Scientist: The target is a cytidine deaminase from Alphaproteobacteria: MNTPPKSPEEMLITAAQAAKEHSYSPYSNFPVGAAVLLEDGQVFTGTNIENASYGLTCCAERVALFSARTASAAKVAGLAISIGRAGVDLPKESLVPCGACRQVMSEFLAPETPVYVEGNRTFTMGELLPHSFKLTR

The starting design is a 94-residue minibinder: GDDDDDDDDDDDLARFRQRYDYFRQFAREEIRLIRLYLAHGNDESARVIARDTKGILTRFEDILLADYPNPAIRRLIRAHHRDSVRQVDRVMRR

How does it sit?

Colleague: It lays two helices against the target. The first runs from target Y27 and S28, past Y54 and C98, to F133. The second returns from target P130 and H131, past R102 and V96, to F30. Every structure and outcome here reflects what a model predicts, and none is a laboratory measurement.

Scientist: Binder L36 rests against target F133. Going by the predictions, would you keep L36M or drop it?

Colleague: Either way; predicted binding hardly shifts, so the start remains the running best. Methionine also meets F133, probably supplying a similar nonpolar surface.

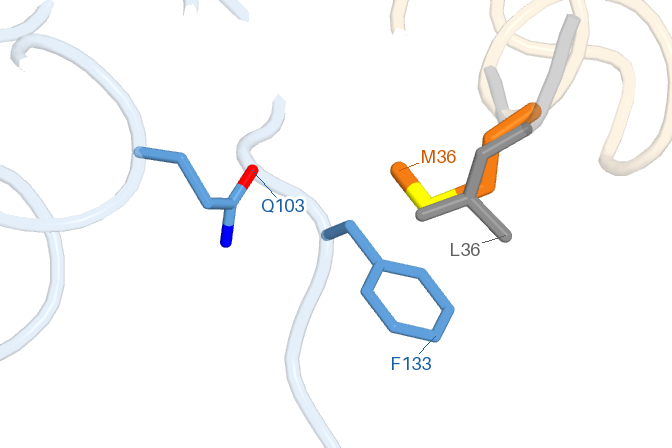
Binder L36M is shown with the old side chain in gray, the new one in orange, and target Q103 and F133 in blue. Throughout, dashed lines are the polar contacts of just the one model drawn; the discussion ignores those that don't recur across predictions.

Scientist: Binder E29 lies against target Y54. How would you categorise the predicted effect of E29D?

Colleague: Affinity-neutral in the model. The shorter acid still reaches Y54. Binder Y22 and Q25 lose their hydrogen bonds to the target, apparently at little cost.

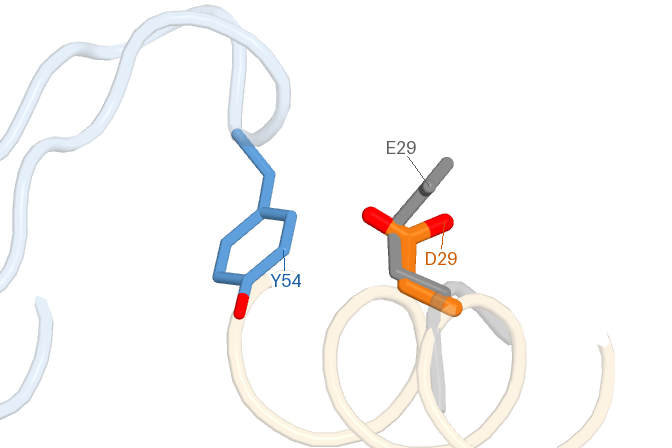
Binder E29D is shown beside target Y54.

Scientist: Binder E30 touches target C98 and hydrogen-bonds to the backbone of G99 and A100. Binder R59 lies along target F30, I83, L90 and S94, bonding to the S94 backbone. Is E30F/R59E expected to make a stronger partner than the running best?

Colleague: No, a far weaker one is predicted. The model cannot place this mutant reliably, so there are no new contacts to interpret. Replacing a hydrogen-bonding acid with a bulky ring could be costly, as could reversing a charge, but their effects can't be separated here.

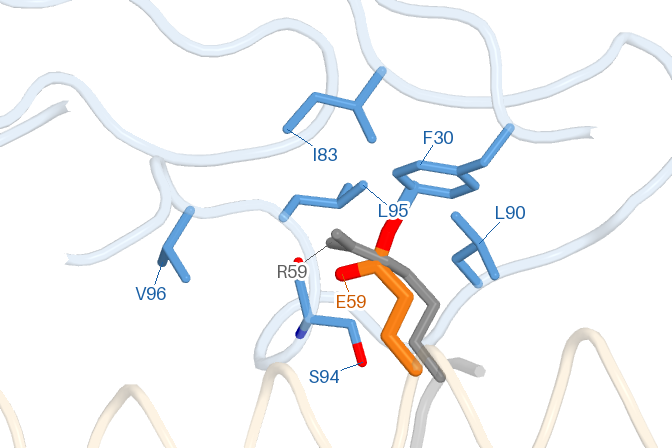
Binder R59E is shown with target F30, I83, L90, S94, L95 and V96.

Scientist: H40S/R59N changes that same arginine, plus a binder histidine that leans on target F133. Is it true that predicted binding is unaffected?

Colleague: Yes, essentially. Binder S40 only grazes F133, while N59 keeps target F30, L90 and the S94 backbone bond, adding another bond to S94. Binder G55, F60 and I63 also gain contacts, which may offset the loss of reach.

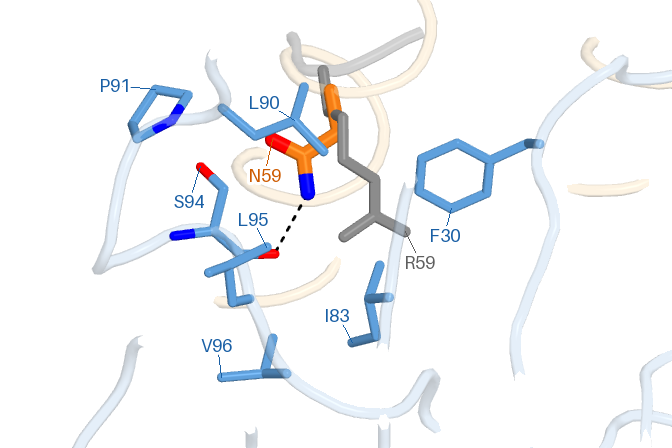
Binder R59N is shown among target residues including F30, I83, L90 and S94.

Scientist: E30S/L36I alters the binder's contacts with target C98 through A100 and with F133. Is predicted binding stronger or weaker?

Colleague: Weaker. Binder I36 still meets F133, but S30 makes no lasting contact. Serine is probably too short to reach the target backbone, though the paired change leaves the blame uncertain.

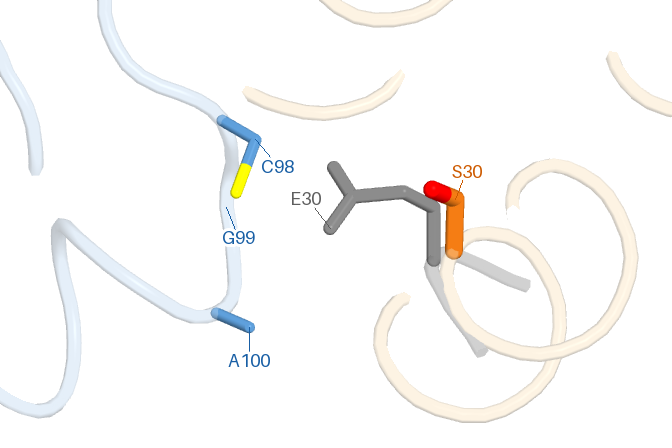
Binder E30S is shown with target C98, G99 and A100.

Scientist: E30L replaces that backbone-bonding glutamate alone. Keep it or drop it?

Colleague: Drop it; predicted binding suffers. Leucine still touches target C98 but cannot make the bonds to G99 and A100. Those residues begin a target helix, where exposed backbone NH groups typically welcome a carboxylate. Nonpolar contact seems a poor replacement.

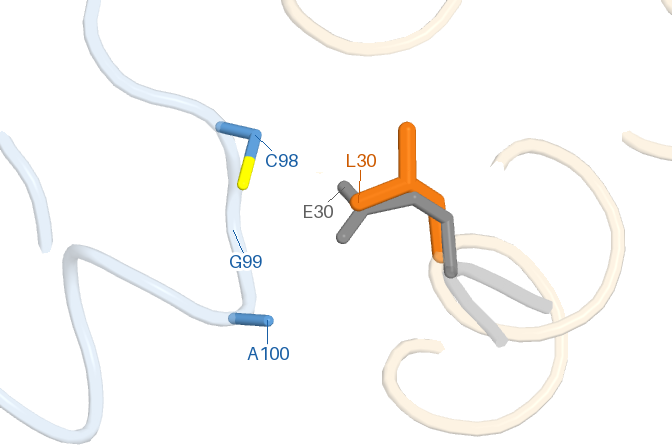
Binder E30L is shown with target C98, G99 and A100.

Scientist: Binder F26 sits against target Y54 and C98. Which category does F26L fall into?

Colleague: It is computed to be affinity-neutral. Leucine has no persistent target contact, and binder Q25 and E29 each lose an interaction with Y54. Binder E44 gains a hydrogen bond to target H131, but the contacts don't really explain the tolerance.

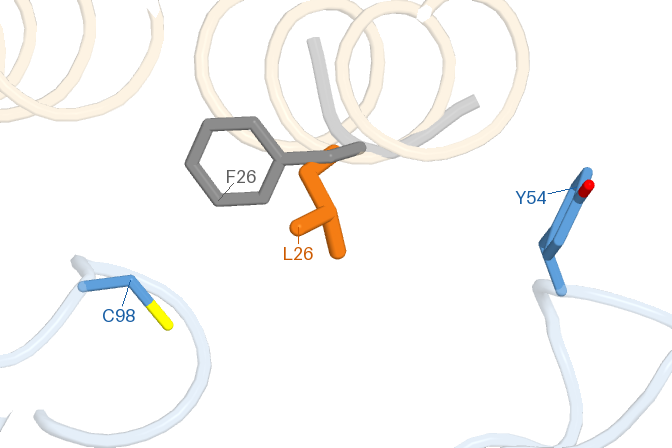
Binder F26L is shown with target Y54 and C98.

Scientist: Binder R19 bonds to the backbone of target S28, and binder Q25 touches target Y54 and bonds to its backbone. Does R19E/Q25G give a stronger partner in the model?

Colleague: No, an equivalent one is predicted. Both bonds go, leaving binder E19 just brushing target Y27 and binder G25 just brushing Y54. The bond from binder E44 to target H131 appears again. The original bonds look dispensable.

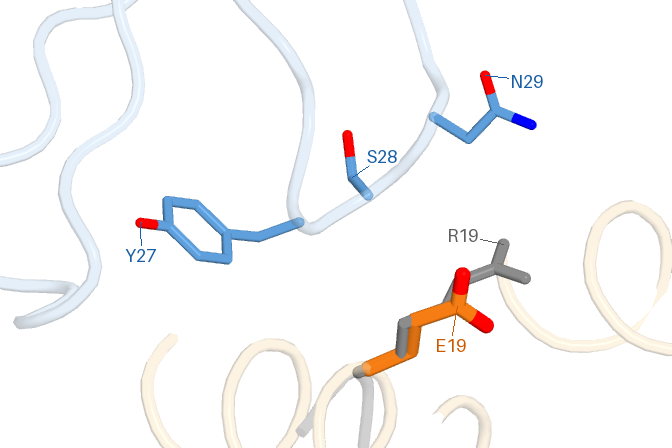
Binder R19E is shown near target Y27, S28 and N29.

Scientist: Binder Y22 nestles among target Y27, S28, E50 and Y54 and hydrogen-bonds to T57. Binder S45 bonds to the backbone of target H131. Would Y22V/S45T leave predicted binding unaffected?

Colleague: No, it would drop. Binder V22 retains only Y27. Binder T45 touches target L129 and P130, with its backbone bond moving to P130. Losing the tyrosine's broad surface is a plausible cause, although the shifted bond could contribute.

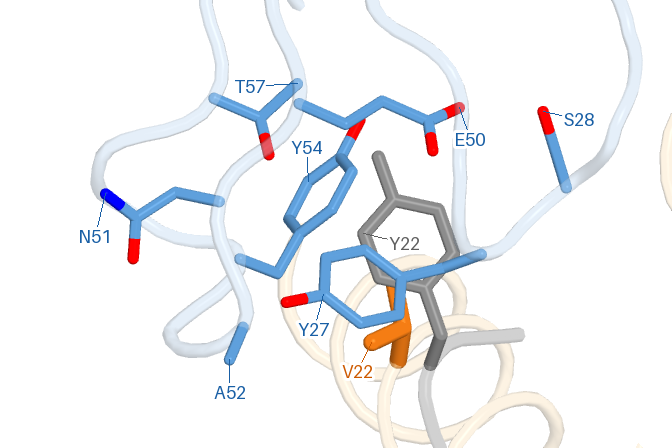
Binder Y22V is shown among target residues including Y27, S28, E50, Y54 and T57.

Scientist: Binder I56 contacts target V96 and C98, and binder L36 contacts target F133. Pick the word for the modelled binding of L36K/I56V: stronger or weaker?

Colleague: Neither; about equal. Lysine keeps F133, presumably through its hydrocarbon stem. Valine only skims V96, which suggests that binder position 56 can spare some bulk.

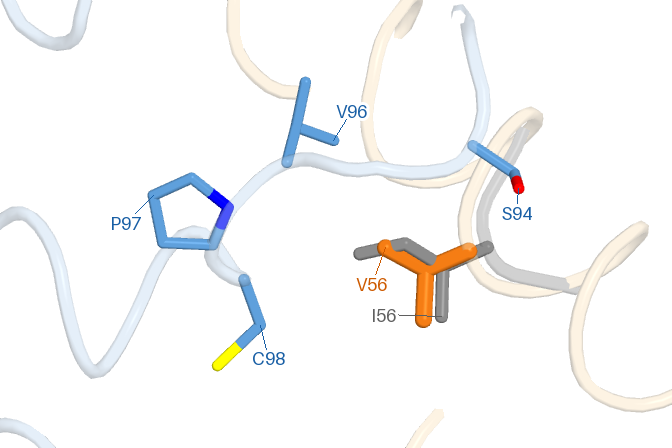
Binder I56V is shown with target S94, V96, P97 and C98.

Scientist: N42, in the loop between those binder helices, touches target H131. Would you keep N42L?

Colleague: Keep it; predicted binding improves, and this becomes the running best. Leucine makes only glancing contact with target H131, S132 and F133, and binder Y37 loses S132. A nonpolar side chain may suit this spot or the loop's shape, but the contacts alone don't account for the gain.

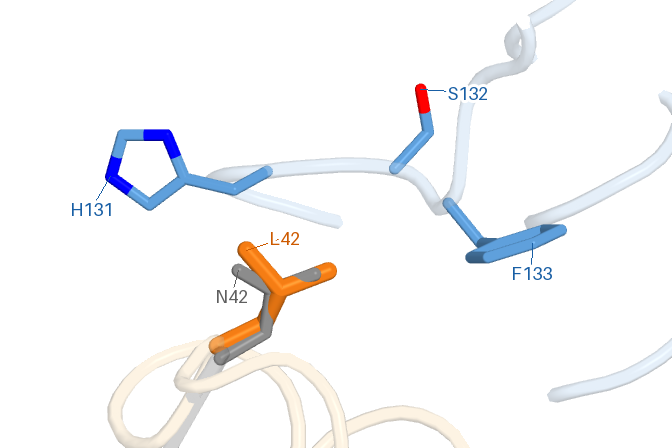
Binder N42L is shown beside target H131, S132 and F133.

Scientist: With N42L carried forward, binder R19 bonds to the backbone of target Y27 and S28, close to the like charge of target R85. Binder E44 touches target P130. How would you categorise R19T/E44D?

Colleague: Affinity-neutral, by prediction. Threonine keeps the Y27 bond, and binder Q18 gains contact with Y27. Aspartate keeps P130 and bonds to target H131. These gains and the removal of a repulsion may balance the lost S28 bond.

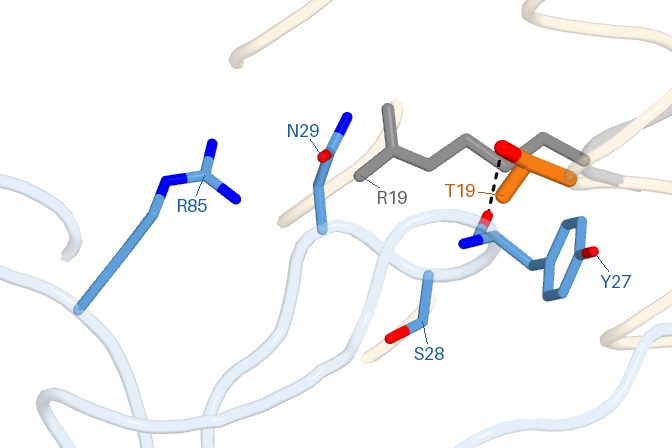
Binder R19T is shown with target Y27, S28, N29 and R85.

Scientist: E29A/L36P changes binder residues that lie against target Y54 and F133, respectively. Is it a stronger predicted partner than the running best?

Colleague: No, a weaker one. Alanine scarcely reaches Y54, and proline holds no consistent contact. Binder Y22 also loses target S28, and binder I49 loses target R102. Proline may distort the first helix, though the alanine can't be cleared.

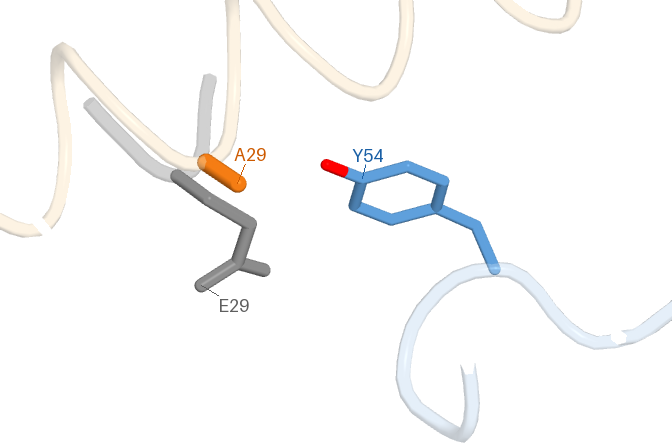
Binder E29A is shown beside target Y54.

Scientist: Binder I49 fits against target G99, R102 and L129, while binder E30 bonds to the G99 and A100 backbone. Is it true that E30N/I49F leaves modelled binding unchanged?

Colleague: No, it falls sharply. Binder N30 is left with a faint touch on G99, and binder F49 contacts only G99. Losing the backbone bonds fits the other glutamate replacements, and the ring may also be too bulky for the isoleucine's place.

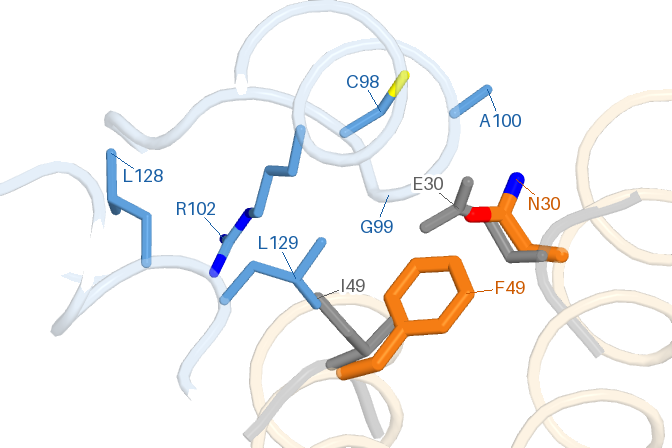
Binder E30N and I49F are shown with target C98, G99, A100, R102, L128 and L129.

Scientist: Binder D67 forms a salt bridge with target R85. Is D67S predicted to bind more strongly or more weakly?

Colleague: Neither; about equally. Serine makes no stable contact, and binder R59 loses target I83. However, binder R19 no longer sits close to R85, so reduced repulsion may compensate for the missing bridge.

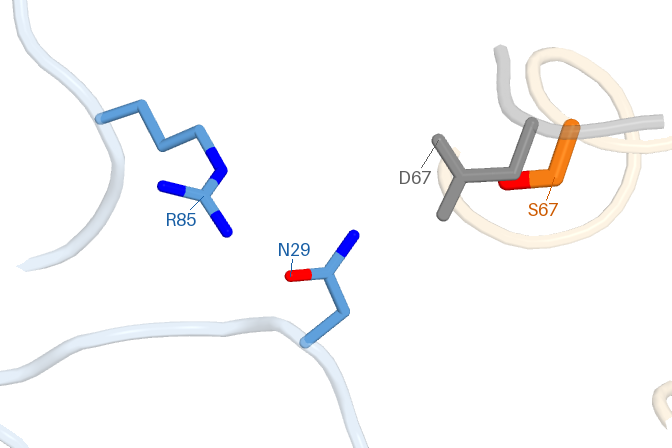
Binder D67S is shown with target N29 and R85.

Scientist: Binder S45 bonds to the target's H131 backbone, and binder D62 only brushes target L90 and P91. Keep S45N/D62L or drop it?

Colleague: Keep it; computed binding improves, so both substitutions join N42L in the running best. Asparagine preserves the backbone bond and adds contact with target L129 and H131. Leucine settles against L90 and P91, a nonpolar patch that should suit it better than an acid. Binder E44 also bonds to H131. Either substitution, or both, could be responsible.

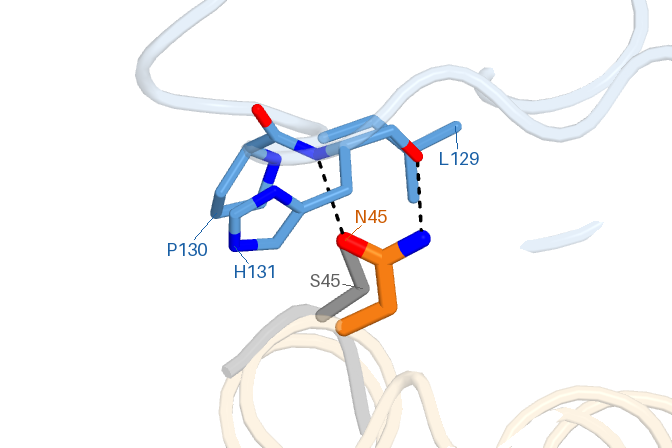
Binder S45N is shown with target L129, P130 and H131.

Scientist: Binder E44 now touches target P130 and H131 and has that hydrogen bond, while binder L36 still meets target F133. Which category fits L36V/E44P?

Colleague: Strongly affinity-reducing, as modelled. No dependable placement emerges, so the new contacts are unknown. Proline may disturb the start of the second helix, and valine favors helices less than leucine does, but neither is isolated.

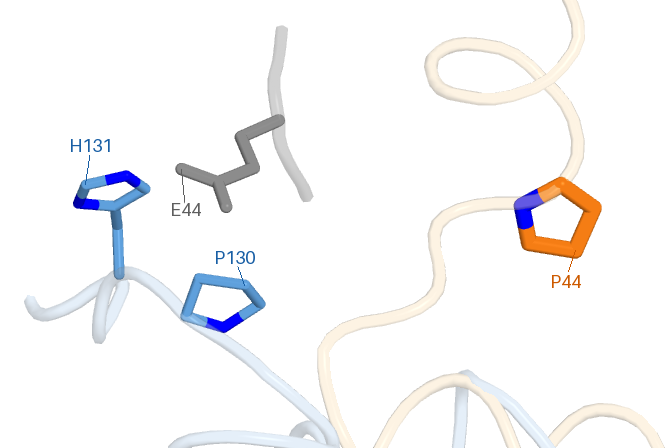
Binder E44P, laid onto the earlier design's pose, is shown with target P130 and H131.

Scientist: Which design comes out best overall?

Colleague: N42L/S45N/D62L, which has a confidently modelled interface and is predicted to bind far better than the start. Its sequence is: GDDDDDDDDDDDLARFRQRYDYFRQFAREEIRLIRLYLAHGLDENARVIARDTKGILTRFELILLADYPNPAIRRLIRAHHRDSVRQVDRVMRR

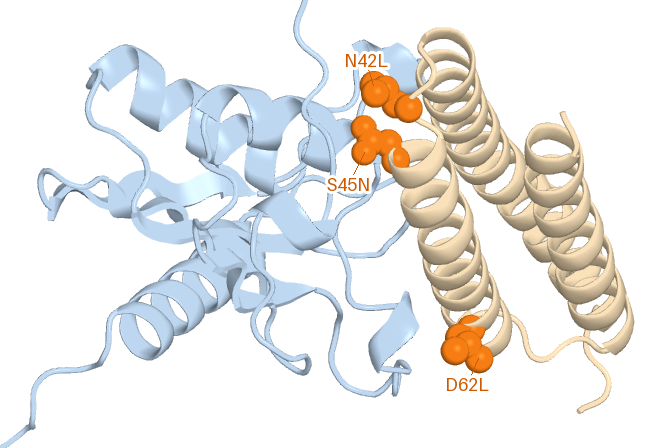
The whole final complex is shown with the target in pale blue, the binder in pale orange, and side chains that differ from the start as orange spheres.

Scientist: So what does this target want from a binder?

Colleague: The predictions most clearly favor glutamate at binder position 30, accepting hydrogen bonds from the backbone of target G99 and A100. They also appear to favor tyrosine at 22, near target Y27 and Y54, and an aliphatic side chain at 49, against target R102 and L129, though that evidence comes from paired substitutions.

The predicted gains come with leucine at binder position 42, which lies against target F133 in the final design, and with the pairing of a backbone-bonding asparagine at 45 and a leucine at 62 over target L90 and P91. Binder Y37 bonds to target Q103, and binder D52 forms a salt bridge with target R102, but no mutant tests them.

Binder positions 19, 25, 26, 29, 36, 40, 44, 56, 59 and 67 each tolerate at least one replacement in the model, so a visible contact need not be essential. The predictions argue against giving up the carboxylate at 30 and, more tentatively, against shrinking 22, putting a ring at 49, or placing proline in the interface helices.